# Where a minibinder meets an ImmA/IrrE peptidase

The starting design is an 82-residue minibinder that rests a helix and a strand against its target, an ImmA/IrrE family metallo-endopeptidase from Actinomycetes.

Target sequence: MAAKIVDGVIFICASLTQAARRSALGHELEHIDRGSEHDIPDSWFRRKEEQAVDIIAARKLIELDDLVEALTWTRGLPDRECAWELWTDVHTLTVRIAHLTPDERRYLSNELERRQL

Starting design: VSDEEILNAQELSEAMRERLFRETFEGLDELARGPRRVIRRLPLPDGTFIRVALFFNKDSPNPDYPPNVIVVKIRRRPPRRN

Predicted structure:
């Protein structure tokens, strides 16, 4: 685990790359924003909270216009290079793309089409 | 003392949350450059502060965690008594 929050204290692995550190910090600070920095006893609710935190943190870490530019650079490939251009890890990028809102998805599709991708 | 108050997200504007992220991230970079402890302060509109303290676990050991883990404590000082 790259980072963890316990009772309002964040623990971060010191060996993370700067992009991984940015992604991990964004995730843990979202727990504070949502009031979920404490253990959730039920595994189903805990899993759902982690999913929600992932989605919201990824939206804050990756701006839509920056995502368009990064995908243009990688010719539409949401790979490790794309994540690096966005100063995030691959997981965060995957979550961002998987949970684009309908408006965001339409905007991204239009921009990539305009750029012939 | 109320310096043990844990930060409550309901009390932060979007702009202040972004500043907290930036200050904490910059604090991590500063810690890597050598000081044993980094303190960042963010003033709030009501006159209180968010205090971000960053240090390696080896410098204030919690036995539940390895020494090479970075500890980030984020606390809000309460409003001053009137």
């Amino acid at each position: 685990m790259a980072a963890k929050i316990v009772d309002g204290v964040i623990f971060i692995c010191a060996s993370l790359t700067q992009a991984a550190r940015r992604s991990a910090l964004g995730h843990e600070l979202e727990h504070i924003d949502r009031g979920s920095e404490h253990d959730i006893p039920d595994s189903w609710f805990r899993r759902k909270e982690e999913q929600a935190v992932d989605i919201i943190a990824a939206r804050k870490l990756i701006e839509l216009d920056d995502l368009v530019e990064a995908l243009t650079w990688t010719r539409g490939l949401p790979d490790r290079e794309c994540a690096w251009e966005l100063w995030t890890d691959v997981h965060t990028l995957t979550v961002r793309i998987a949970h684009l809102t309908p408006d965001e998805r339409r905007y991204l599709s239009n921009e990539l089409e305009r750029r012939q991708l | 003392v109320s310096d043990e108050e844990i930060l409550n997200a309901q009390e932060l504007s979007e702009a202040m949350r972004e500043r907290l992220f930036r200050e904490t991230f910059e604090g991590l970079d500063e810690l890597a450059r050598g000081p044993r402890r980094v303190i960042r302060r963010l003033p709030l509109p009501d006159g209180t502060f968010i205090r971000v303290a960053l240090f390696f676990n080896k410098d204030s050991p919690n036995p539940d965690y390895p020494p090479n883990v970075i500890v980030v404590k984020i606390r809000r000082r309460p409003p001053r008594r009137n």

The binder's first helix lays Phe21, Thr24 and Phe25 on a helical patch around target Leu25. Salt bridges flank the patch, joining binder Arg17 to target Asp33 and binder Asp29 to target Arg21. Alongside, the binder's third strand pairs with a target strand through backbone hydrogen bonds to its Ile10 and Ile12.

All structures and shifts in binding described here are computational predictions, not laboratory observations. Each round makes two changes to the best design so far.

## The helix's charged residues and the neighbouring strand

Round 1: what happens with Asp29→Glu in the helix and Arg80→Gly in the tail?

Result: predicted binding is stronger, and both changes carry forward. Glu29 keeps the hydrogen bond to target Gln18 and the salt bridge to target Arg21, and its longer side chain also leans against Gln18. Binder Leu28 loses touch with that arginine. Position 80 has no lasting contact in either form, but its share of the gain cannot be separated out.

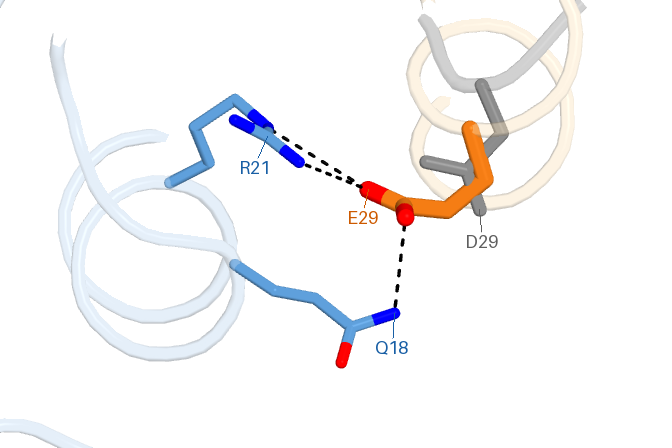
Asp29→Glu beside target Gln18 and Arg21, with the old side chain gray, the new one orange and the target's residues blue. Here and below, any dashes link polar atoms that lie close in one sampled model; the text counts only contacts that most of the models share.

Round 2: how does the design respond to Arg17→Lys in the helix and Val72→Met in the strand?

Result: computed binding goes down sharply, so neither change stays. Lys17 still pairs with target Asp33, and Met72 keeps the backbone bond to target Ile10 while reaching target Leu25. Binder Phe21, however, loses target Arg22 and Leu25. The longer methionine may disturb how the helix sits.

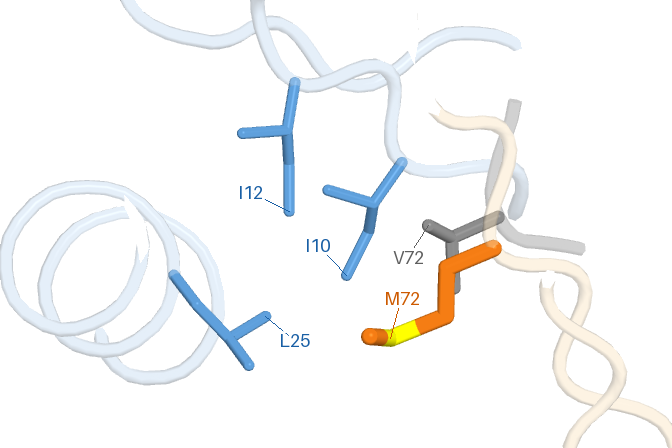
Val72→Met with target Ile10, Ile12 and Leu25.

Round 3: what about Glu29→Asp together with Ile70→Met in the strand?

Result: this pair is expected to enhance affinity and is kept. Asp29 now forms its salt bridge with target Arg22. Met70 preserves the backbone bond to target Ile12 and lies against both that residue and target Arg21. A flexible, unbranched side chain may suit the hydrocarbon stem of an arginine, though either change could be responsible.

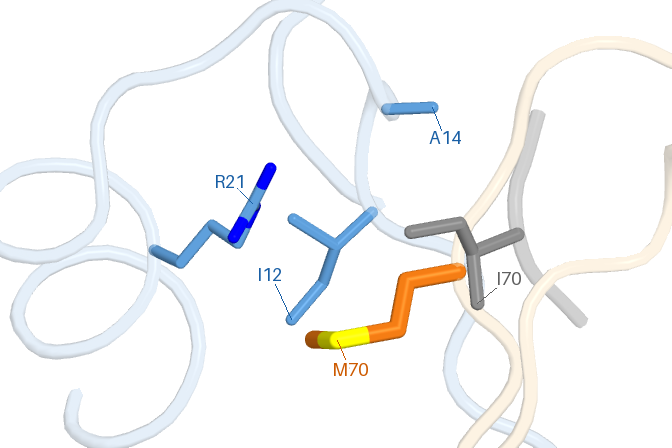
Ile70→Met with target Ile12, Ala14 and Arg21.

## The paired strand and the helical patch

Round 4: what follows from Ala32→Val in the helix and Val72→Lys in the strand?

Result: by the model, this variant is far less likely to bind, and it is dropped. It has no reliable placement on the target, so its contacts are unknown. Ala32 only grazes target Gln18, whereas Val72 sits against target Ile10 and Leu25, where burying a charge would plausibly be costly.

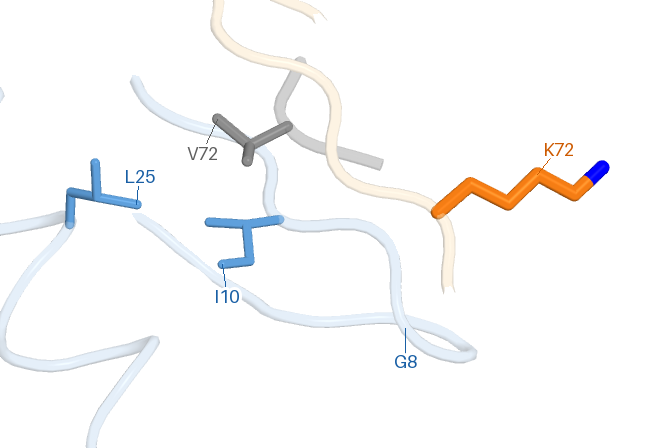
Val72→Lys, laid onto the earlier design's pose, with target Gly8, Ile10 and Leu25.

Round 5: how do Ser2→Pro near the N-terminus and Phe25→Met in the helix fare?

Result: predicted binding is much weaker, and both are discarded. Binder Phe25 spans target Arg22, Leu25, Gly26, Leu29 and Leu61. Methionine keeps the first two and adds target Arg21, but leaves the rest. Since position 2 makes no stable contact, poorer coverage of this hydrophobic patch seems the likelier cause.

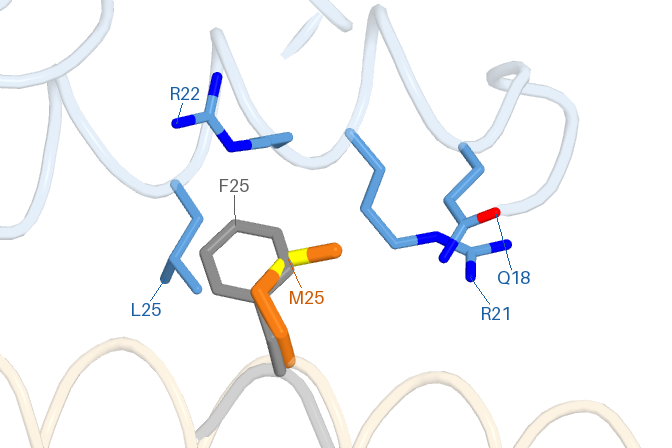
Phe25→Met, with the old binder laid onto the new pose, beside target Gln18, Arg21, Arg22 and Leu25.

Round 6: what do Ile6→Tyr in the opening loop and Val69→Ile in the strand do?

Result: computed binding is about the same, so the best design so far stands. Ile69 touches target Phe11 and Ile12 just as valine does, while Tyr6 only brushes target Asp7 and Gly8. Binder Arg17 loses its salt bridge, perhaps offset by new packing from binder Phe25.

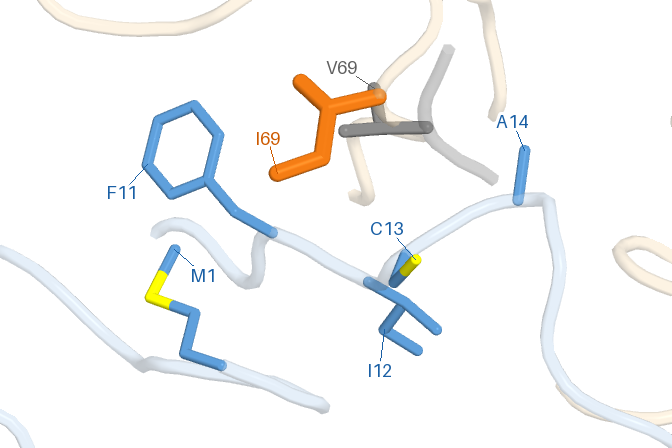
Val69→Ile with target Phe11, Ile12, Cys13 and Ala14.

Round 7: what comes of Phe25→Leu in the helix and Phe56→Arg in the second strand?

Result: the design is more likely to bind, by the model, and both changes carry forward. The new leucine retains target Arg22, Leu25 and Leu61, while Arg56 gives up phenylalanine's contacts with target Ala14 and Arg21. Binder Leu28 now meets that arginine, and both its backbone and binder Asp29 hydrogen-bond to target Gln18. Removing the rings may let this end of the helix settle closer.

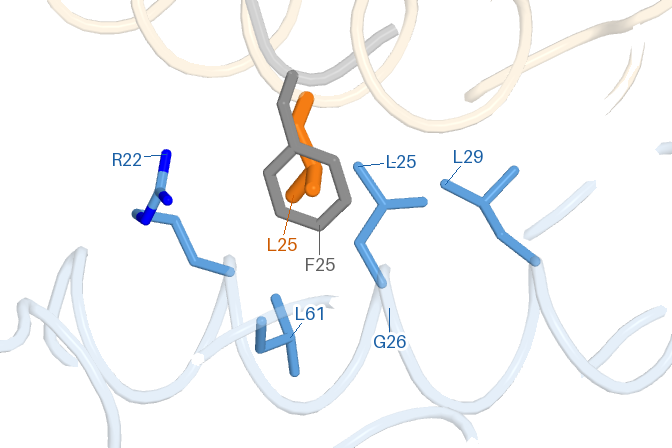
Phe25→Leu with target Arg22, Leu25, Gly26, Leu29 and Leu61.

Round 8: what if Ile6→Lys in the loop accompanies Leu25→Phe in the helix?

Result: the pair is expected to reduce affinity greatly and is set aside. Lys6 gains a salt bridge to target Asp7, and Phe25 regains target Gly26 and Leu29. Yet binder Phe21 loses target Leu61, and binder Leu28 loses its bond to target Gln18. The ring may unseat its neighbours, although the lysine could also contribute.

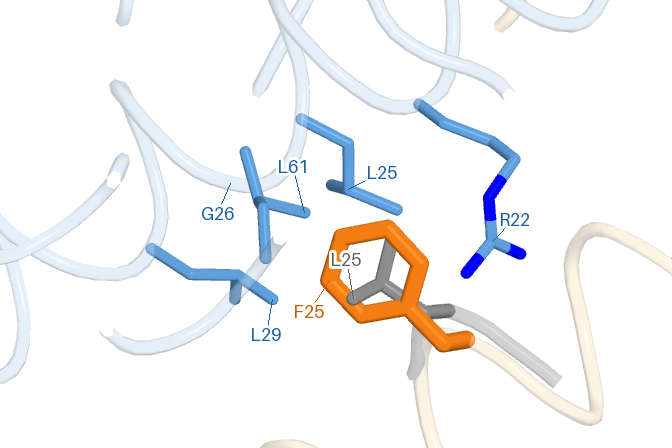
Leu25→Phe with target Arg22, Leu25, Gly26, Leu29 and Leu61.

## Along the strand and out to the loops

Round 9: how do Ala32→Leu in the helix and Ile74→Thr in the strand compare?

Result: computed binding goes down, and neither is kept. Leu32 makes fuller contact with target Gln18, but Thr74 loses the backbone hydrogen bond to target Gly8. Fraying at this end of the strand pairing may outweigh the added packing.

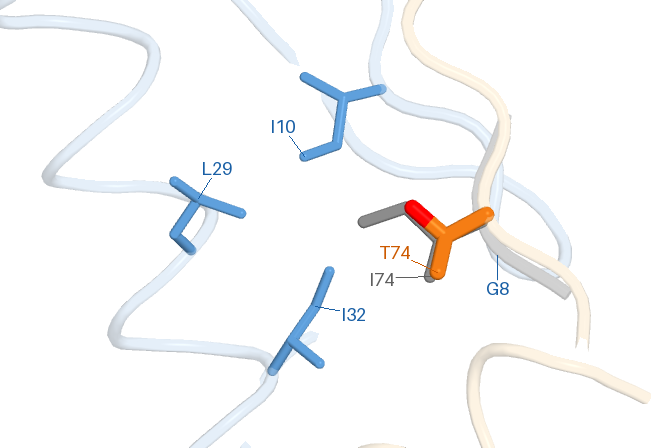
Ile74→Thr with target Gly8, Ile10, Leu29 and Ile32.

Round 10: what is the effect of Arg37→Glu in a loop and Met70→Ile in the strand?

Result: predicted binding is essentially unchanged, and the pair is not adopted. Position 37 holds no steady contact with either charge. Ile70 gives up packing against target Ile12 and Ala14, but keeps the backbone bond and the contact with target Arg21, which may be enough.

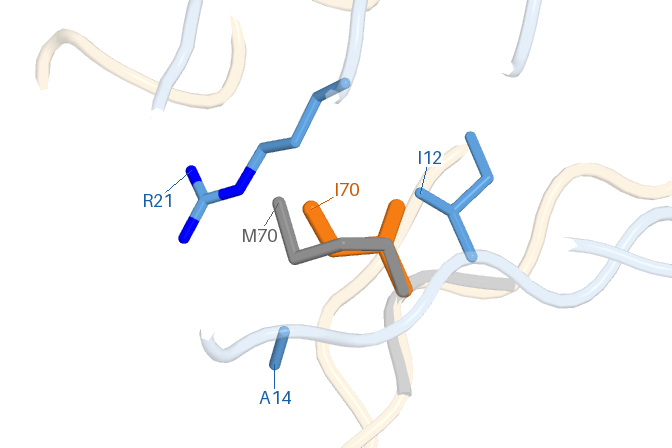
Met70→Ile with target Ile12, Ala14 and Arg21.

Round 11: where do Thr24→Tyr in the helix and Lys73→Val in the strand lead?

Result: computed binding drops steeply, and both are rejected. No trustworthy bound arrangement emerges. Thr24 fits against target Leu25 and Leu29, where a tyrosine ring may lack room. Replacing Lys73, which lies along target Val9, could matter too.

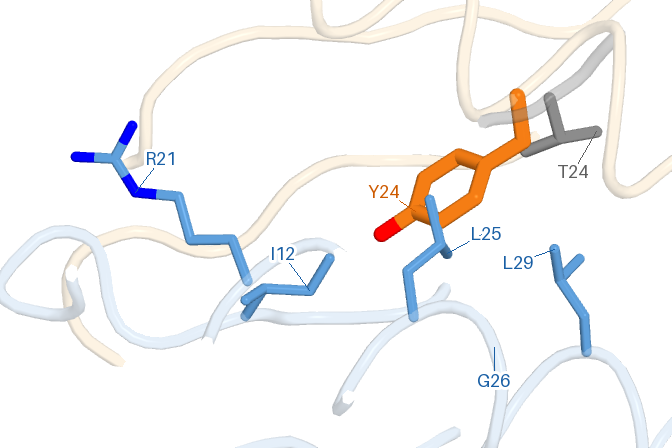
Thr24→Tyr, laid onto the earlier design's pose, with target Ile12, Arg21, Leu25, Gly26 and Leu29.

Round 12: how does Met70→Ile behave alongside Arg81→Ala in the tail?

Result: affinity is expected to stay about level, so nothing carries forward. Position 81 has no persistent partner before or after. Ile70 again keeps its backbone bond to target Ile12 and its contact with target Arg21.

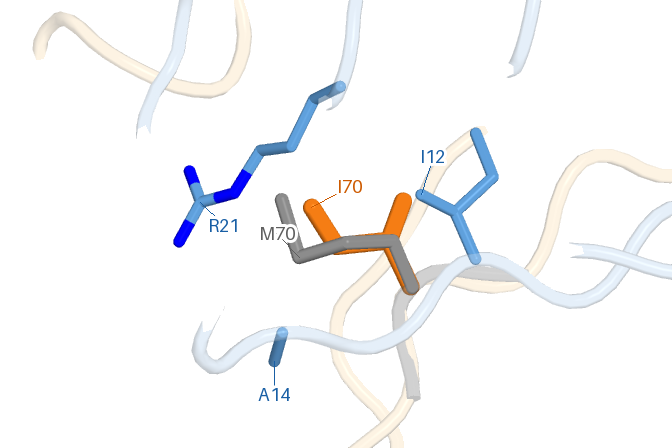
Met70→Ile beside target Ile12, Ala14 and Arg21.

Round 13: and Met70→Ile with Ile6→Pro in the opening loop?

Result: the variant is about as likely to bind, by the model, and the best design so far remains. Ile70 behaves as before, and Pro6 lets go of target Asp7. Binder Ile74 and Arg75 also lose their hydrogen bonds to target Gly8 and Asp7. The contacts do not explain why this costs so little, and they cast doubt on fraying as the whole story in round 9.

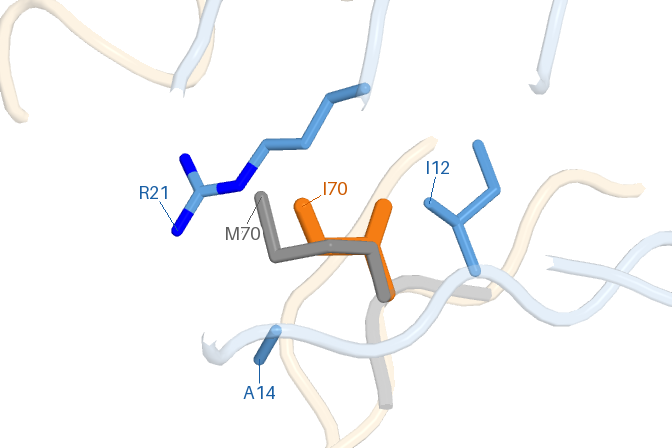
Met70→Ile next to target Ile12, Ala14 and Arg21.

Round 14: what happens with Gln10→Tyr in the loop and Val72→Trp in the strand?

Result: predicted binding is far weaker, and the pair is dropped. The binder cannot be placed with confidence. Tyrosine may forfeit Gln10's hydrogen bond to the backbone of target Asp33. Methionine, lysine and tryptophan at binder position 72 have now all accompanied large losses, suggesting limited space, though none is tested alone.

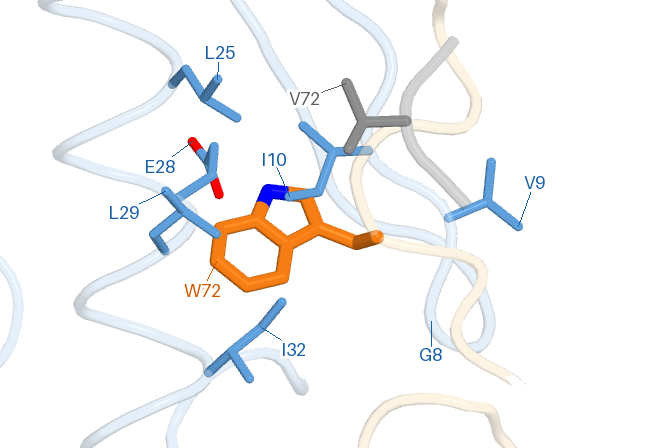
Val72→Trp, laid onto the earlier design's pose, with target residues including Ile10, Leu25, Leu29 and Ile32.

## The helix beside the target's arginines

Round 15: what do Leu28→Val in the helix and Val71→Met in the strand bring?

Result: they are expected to reduce affinity, so neither stays. Met71 rests on target Phe11, as valine does. Val28 keeps target Arg21 and Leu25 but loses target Arg22 and the backbone bond to target Gln18, while binder Asp29 switches its salt bridge to Arg21. Valine's shorter reach and poorer fit in helices may be to blame.

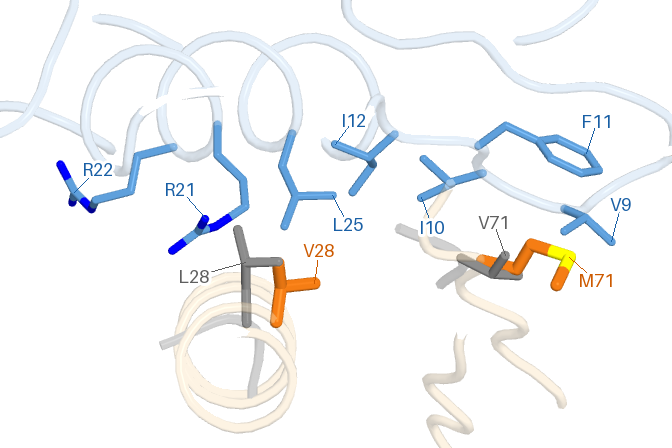
Leu28→Val and Val71→Met with target residues including Phe11, Arg21, Arg22 and Leu25.

Round 16: how does the helix take Leu25→Ser and Leu28→Ile?

Result: by the model, the design is much less likely to bind, and both leucines remain. Ser25 hydrogen-bonds to target Arg21 but abandons the hydrophobic patch. Ile28 lies against target Ile12 and Arg21 without the bond to target Gln18, and the binder shifts on the target. The two leucines probably help hold the helix in register.

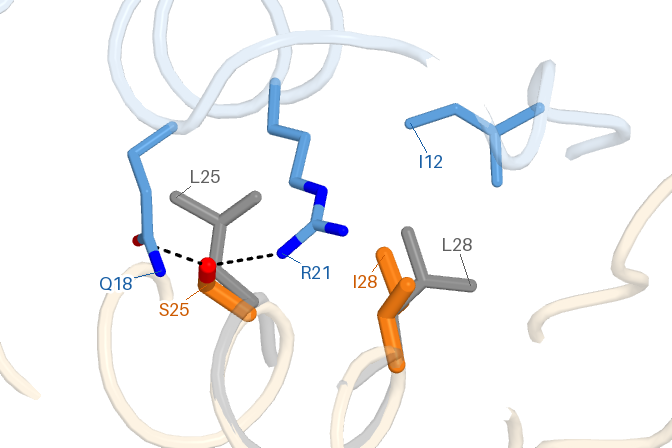
Leu25→Ser and Leu28→Ile, with the old binder laid onto the new pose, beside target Ile12, Gln18 and Arg21.

## The whole interface

The best design overall comes from round 7, with far stronger predicted binding than the start. It carries Phe25→Leu, Phe56→Arg, Ile70→Met and Arg80→Gly, with position 29 back at aspartate.

Final design: VSDEEILNAQELSEAMRERLFRETLEGLDELARGPRRVIRRLPLPDGTFIRVALFRNKDSPNPDYPPNVMVVKIRRRPPGRN

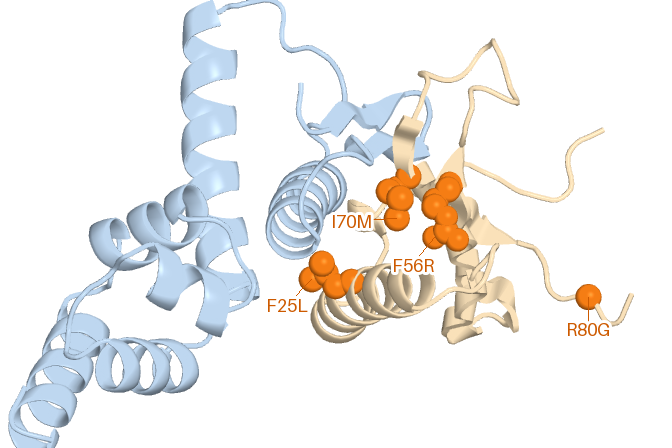
The final complex, with the target pale blue, the binder pale orange and the side chains that differ from the start as orange spheres.

The predictions favor a helix that fits the target's hydrophobic patch without crowding it. Binder Phe21 covers target Gly26, Leu29 and Leu61, supported by a small Thr24 and leucines at positions 25 and 28. Complementary charges flank this core, with binder Arg17 facing target Asp33 and an acidic residue at 29 facing target Arg21 or Arg22.

They also favor a strand, binder positions 68 to 74, paired with the target's backbone, with compact valine at 72 and a hydrophobic methionine or isoleucine at 70. Binder positions 37, 69 and 81 appear tolerant of the replacements tried.

Because changes come in pairs, the cautions are inferences: avoid long, bulky or charged side chains at binder position 72, a large ring at 24, a small polar residue or methionine at 25, and β-branched replacements for Leu28.